# Designing a minibinder against a lactococcin 972 family bacteriocin

Our target is a lactococcin 972 family bacteriocin from Spongiactinospora rosea.

Target sequence: MITMAAVLVGVQTGPASAATYPVQLWMDKGSYNVGEYPYYSVTGPPYTPIYWSSTRDGSSTGEEDAYYGHRTDAHGNWTSFGGVWTSSHVGTWSKIAKLNGITATAYFSVC

Starting binder sequence: MTFDELADILKKSNLSTSEKREVLKAFAQGVLSTMTLLGENSPAAMARFFKNIRKAHKELFGDDAQ

Every structure and every change in binding described here is a computed prediction, and none has been measured.

## R21K

Our first candidate, R21K, is expected to leave affinity about where it is. On the binder's second helix, arginine rests against the target's F81, and lysine does the same. Both offer a long hydrocarbon stem to the aromatic ring, which may make them interchangeable here. The starting design remains our reference, the best design so far.

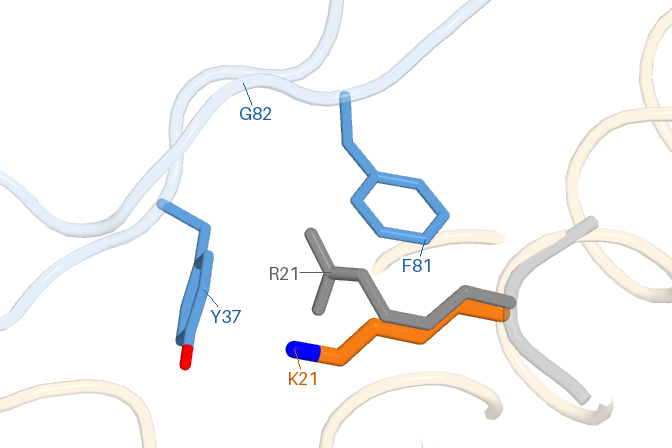
R21K beside target residues Y37, F81 and G82, with the old side chain in gray, the new one in orange and the target's residues in blue. Dashes in these pictures mark polar contacts in a single prediction; only those that persist from model to model count as bonds in the text.

## R54V

With R54V, predicted affinity is essentially unchanged. The binder's R54, on the third helix, forms a salt bridge with target D28 and leans on target Y39. Valine keeps the Y39 contact but gives up the charge pair, and binder D64 also loses touch with target Y37. We can infer that the salt bridge is dispensable in this design. The reference keeps its arginine.

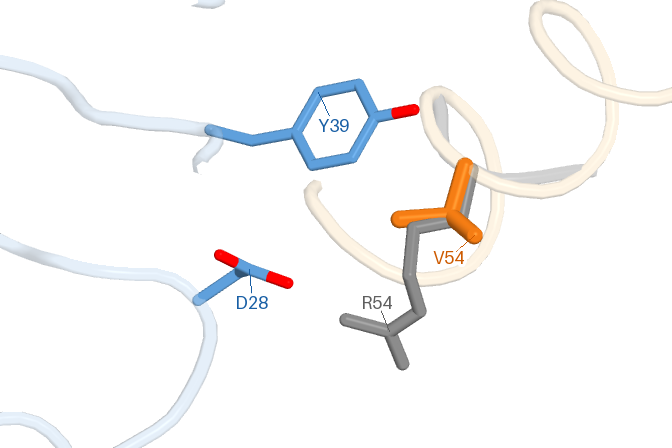
R54V with target D28 and Y39, the old binder superimposed on the new pose.

## A47D

Next comes A47D, which is expected neither to enhance nor to reduce affinity appreciably. This alanine on the binder's third helix has no consistent contact with the target. The aspartate variant cannot be placed reliably, so we cannot say what the added charge does, and it is not carried forward.

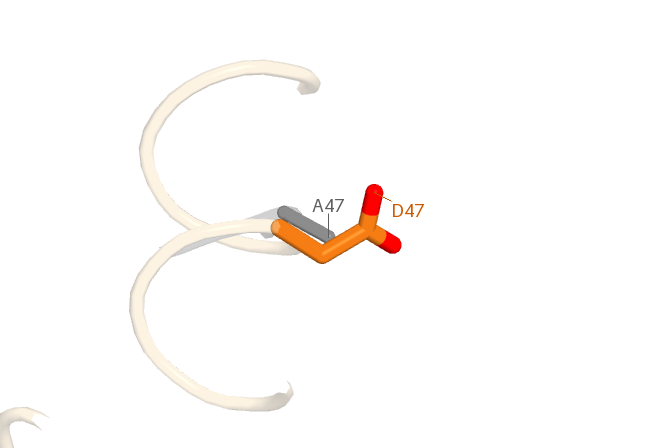
A47D, with no target residue near enough to be drawn.

## R21L + A28Q + H57L

Together, R21L + A28Q + H57L are expected to reduce affinity. In the reference, binder R21 lies against target F81, and binder A28 only grazes target T79. The binder's H57 sits among the target's Y37, Y39 and F81 and hydrogen-bonds to Y39. Leucine cannot make that bond, which is one possible cost. But the candidate's binding geometry is uncertain, and we cannot single out any substitution. All three are dropped.

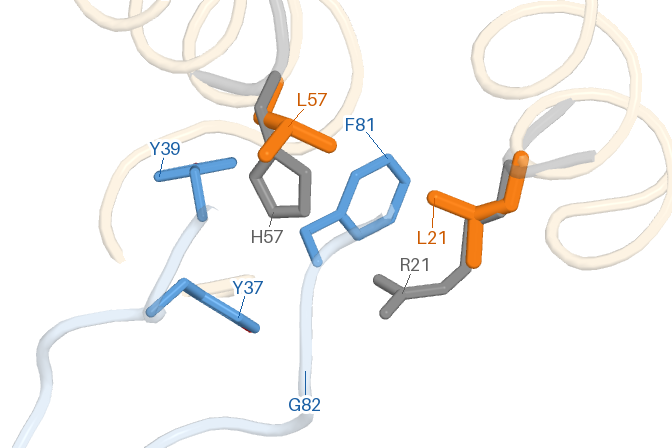
H57L and R21L near target Y37, Y39, F81 and G82, the variant superimposed on the earlier design's pose.

## Q29T + S33T + M46W

The combination Q29T + S33T + M46W is expected to enhance affinity greatly. Take the binder's second helix first. Q29 hydrogen-bonds to target D73 and the backbone of N77 and T79, and touches W78. The shorter threonine keeps the T79 backbone bond and nestles against D73 and N77. At binder position 33, threonine preserves serine's bond to target D73 and its contact with H75, and adds a bond to N77. On the third helix, M46 touches target W26, while tryptophan reaches S41 as well.

Elsewhere, binder A28 settles onto target T79, binder T36 loses its bond to target N77, and binder D64 leaves target Y37. Compact polar groups and a broad ring plausibly make a closer fit, though this candidate cannot apportion the credit. It becomes the reference.

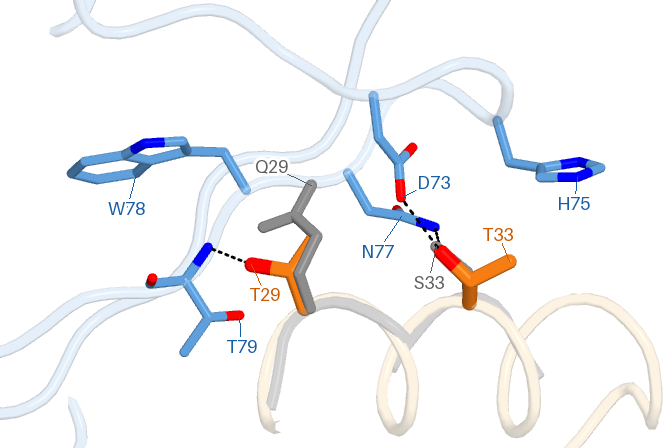
Q29T and S33T with target D73, H75, N77, W78 and T79, the old binder superimposed on the new pose.

## R54F

For R54F, we expect a large reduction in affinity. The binder's arginine still pairs with target D28 and lies against Y39, whereas the phenylalanine variant has no dependable placement. Recall that valine also removes the charge, at little predicted cost in the starting design. The trouble may therefore be the bulky, rigid ring, or the present reference may rely more on the salt bridge. R54 stays.

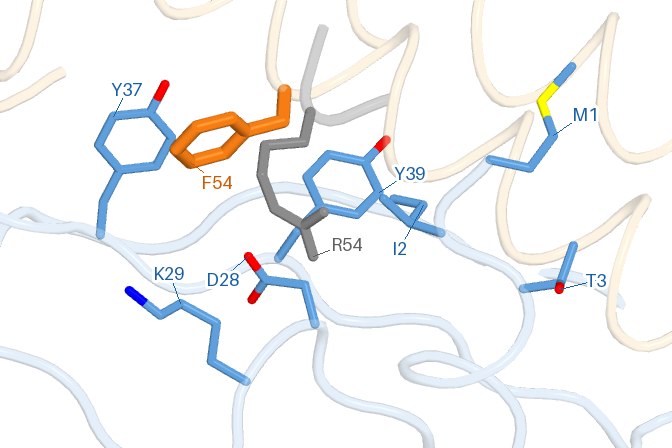
R54F with target residues including D28, K29, Y37 and Y39.

## F50M

F50M is expected to reduce affinity sharply. From the binder's third helix, F50 covers a patch formed by target W26, M27, D28, Y39 and Y40. Methionine is hydrophobic too, but narrow and flexible, and it probably cannot stand in for a flat ring across that surface. Its own contacts cannot be assigned with confidence. We keep the phenylalanine.

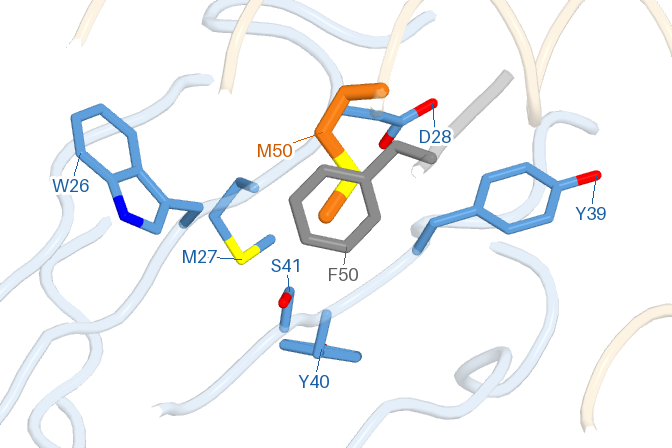
F50M amid target W26, M27, D28, Y39, Y40 and S41.

## K58R

Now K58R, a substitution expected to enhance affinity. Neither lysine nor arginine at this position on the binder's third helix makes a lasting contact with the target, and both carry a positive charge. The contacts do not explain the gain. R58 joins the reference.

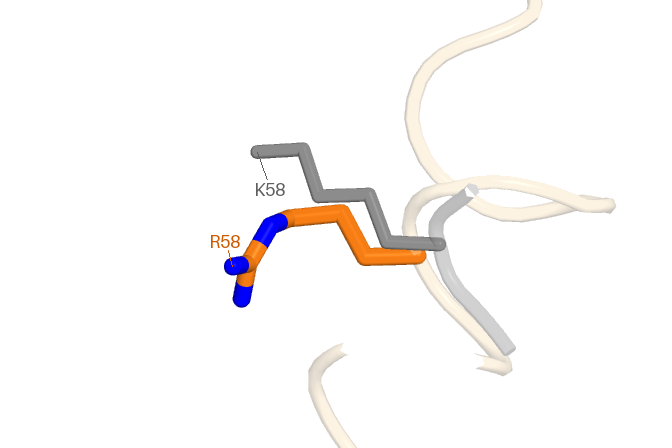
K58R, with no target residue within drawing range.

## W46M

Restoring the original methionine with W46M is expected to reduce affinity substantially. In the current reference, the binder's tryptophan spans target W26, S41 and T43. Methionine reaches only W26, and nearby binder F50 loses its contact with target M27. This isolates one member of the earlier triple substitution: with both threonines in place, the tryptophan matters in its own right, and we retain it.

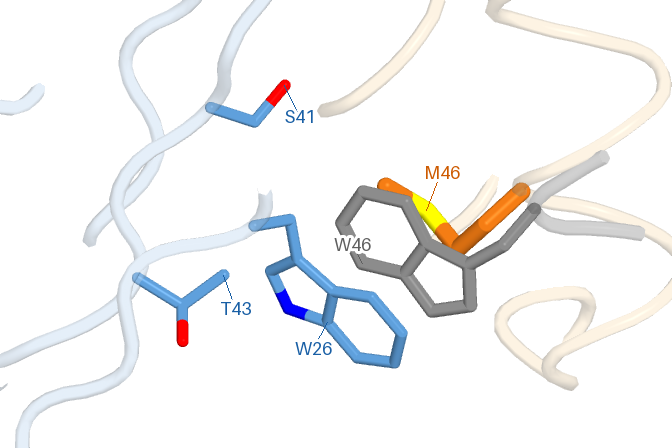
W46M facing target W26, S41 and T43.

## T36R

Affinity is expected to rise with T36R. On the binder's second helix, T36 now only brushes target N77. Arginine hydrogen-bonds to N77 and also lies against target T43. Length is the likely advantage, since a long side chain with a polar tip can recover the bond that threonine has lost while touching another strand. This candidate is our new reference.

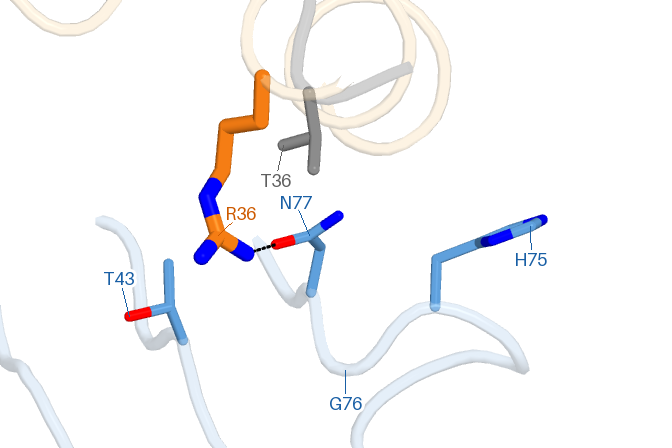
T36R with target T43, H75, G76 and N77.

## W46M

Made with R36 present, W46M is again expected to reduce affinity by a wide margin. The binder's tryptophan contacts target W26 and S41 here, and methionine keeps only W26. So the new arginine, although it reaches target T43, does not appear to compensate for the missing ring. The reference is unchanged.

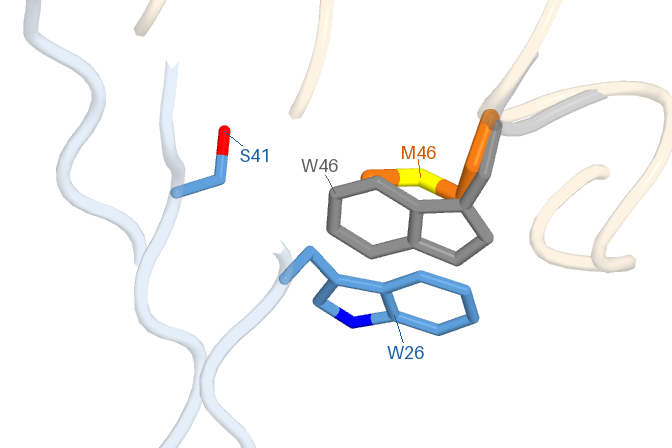
W46M with target W26 and S41, the old binder superimposed on the new pose.

## L24P + A28I + R36Y

From L24P + A28I + R36Y we expect a steep fall in affinity. All three positions lie on the binder's second helix, where L24 meets target F81, A28 meets T79, and R36 engages T43 and N77. No trustworthy arrangement emerges for the candidate, so we have only general chemistry to go on. Proline tends to disrupt a helix, isoleucine may crowd a space that fits alanine, and tyrosine may not reproduce arginine's hydrogen bond. Any of these could contribute, and none is kept.

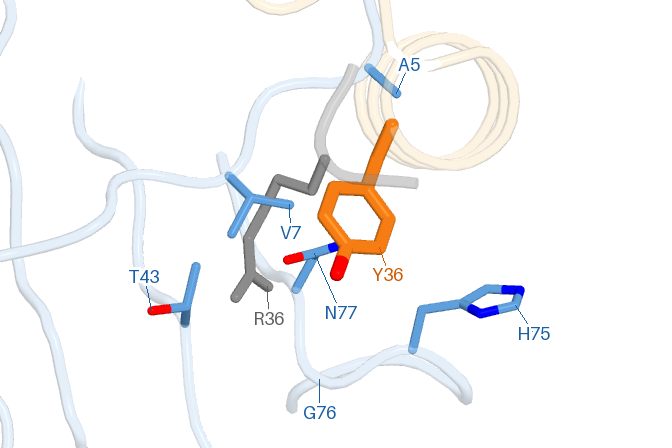
R36Y with target residues including T43, H75, G76 and N77.

## W46F

The candidate carrying W46F is expected to have much lower affinity. Like methionine, phenylalanine at this binder position touches target W26 but misses S41. Being aromatic is apparently not enough, and the greater reach of tryptophan's fused rings seems to be what suits this site. W46 remains.

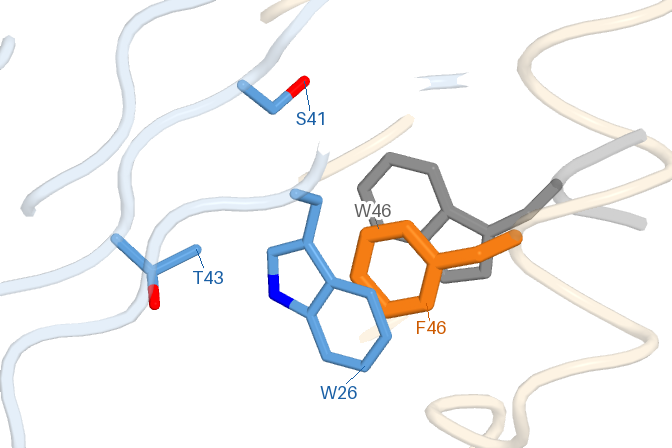
W46F opposite target W26, S41 and T43.

## R21K

We return to R21K, and this time it is expected to enhance affinity. Lysine rests on target F81 just as arginine does, while elsewhere binder W46 regains contact with target T43. The local contacts do not tell us why a substitution that is neutral in the starting design helps here, but its effect seems to depend on the rest of the sequence. The reference takes up K21.

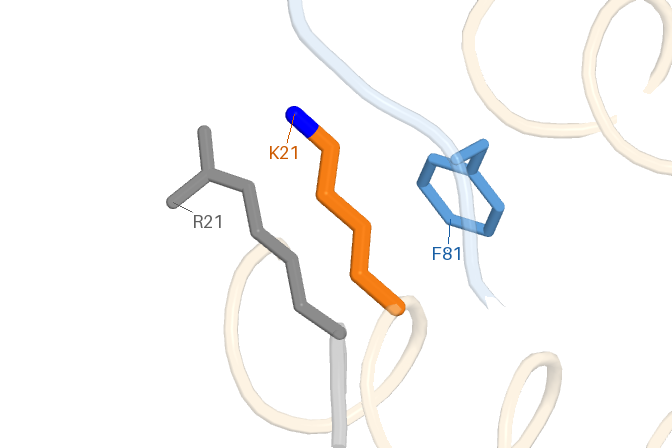
R21K next to target F81.

## P43T + W46F + I53Y

Taken as a set, P43T + W46F + I53Y are expected to reduce affinity greatly. All sit on the binder's third helix. Position 43 has no stable target contact as either proline or threonine. F46 keeps target W26 but loses S41 and T43. At position 53, isoleucine touches only target Y39, whereas tyrosine also reaches T79, S80 and F81.

Meanwhile, the binder's L24, K25 and A28 lose their contacts with target F81, S80 and T79, respectively. The tyrosine may thus gain its contacts at the second helix's expense. Still, W46F alone is already predicted to be very costly, so we cannot judge I53Y separately. The set is discarded.

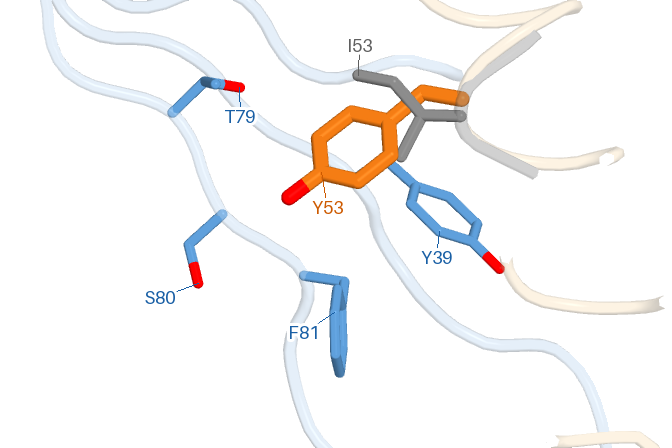
I53Y with target Y39, T79, S80 and F81.

## W46R

With W46R, a large loss of affinity is expected. Arginine is long, yet it holds only target W26 and lets go of S41 and T43, while binder F50 again parts from target M27. As with methionine, a flexible chain seems a poor replacement for a broad, flat surface. The reference keeps tryptophan.

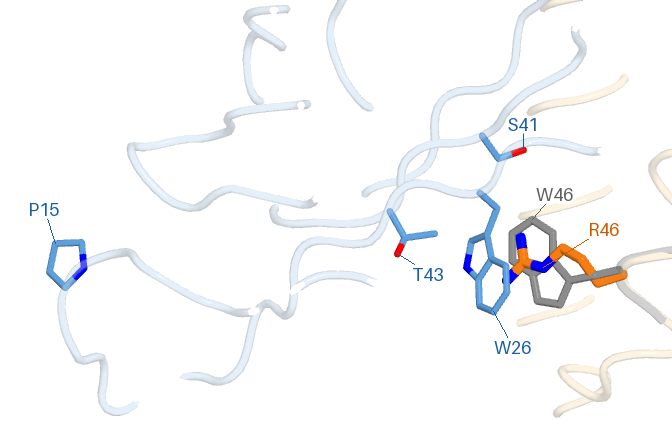
W46R with target P15, W26, S41 and T43.

## The final design and what the predictions favor

The best design overall carries R21K + Q29T + S33T + T36R + M46W + K58R. It is expected to have far higher affinity than the starting design, and its interface is modelled with confidence.

Final sequence: MTFDELADILKKSNLSTSEKKEVLKAFATGVLTTMRLLGENSPAAWARFFKNIRKAHRELFGDDAQ

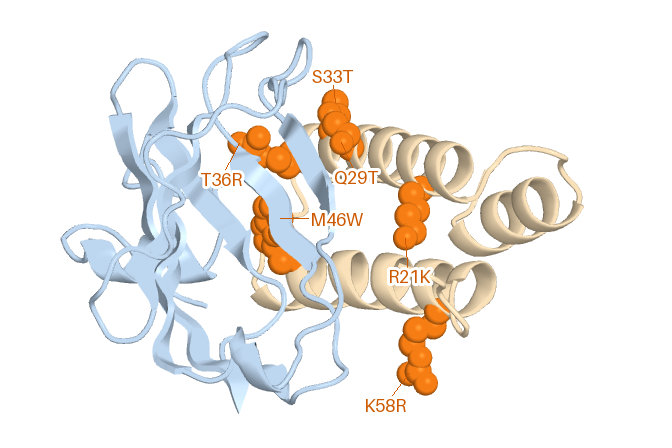
The whole final complex, with the target in pale blue, the binder in pale orange and the side chains that differ from the start as orange spheres.

So what does this target want? On the binder's third helix, the predictions favor large aromatic side chains: tryptophan at 46 across target W26, S41 and T43, and phenylalanine at 50 over target W26 to D28, Y39 and Y40. Binder F49 adds contact with target T79, while I53, R54 and H57 gather around target Y39. Arginine is preferred at 58, for no evident structural reason.

On the second helix, they favor polar side chains facing the target's D73 to T79 stretch: threonines at 29 and 33, supported only as part of a combination, and a long arginine at 36 bonding to target N77. Binder K21, L24 and K25 supply hydrocarbon surface for target F81, with a small alanine at 28 against T79.

The predictions argue most clearly against methionine, phenylalanine or arginine at binder position 46, methionine at 50, and phenylalanine at 54. Proline at 24, larger residues at 28, tyrosine at 36 or 53, and leucine at 21 or 57 also deserve caution, though each is seen only alongside other substitutions.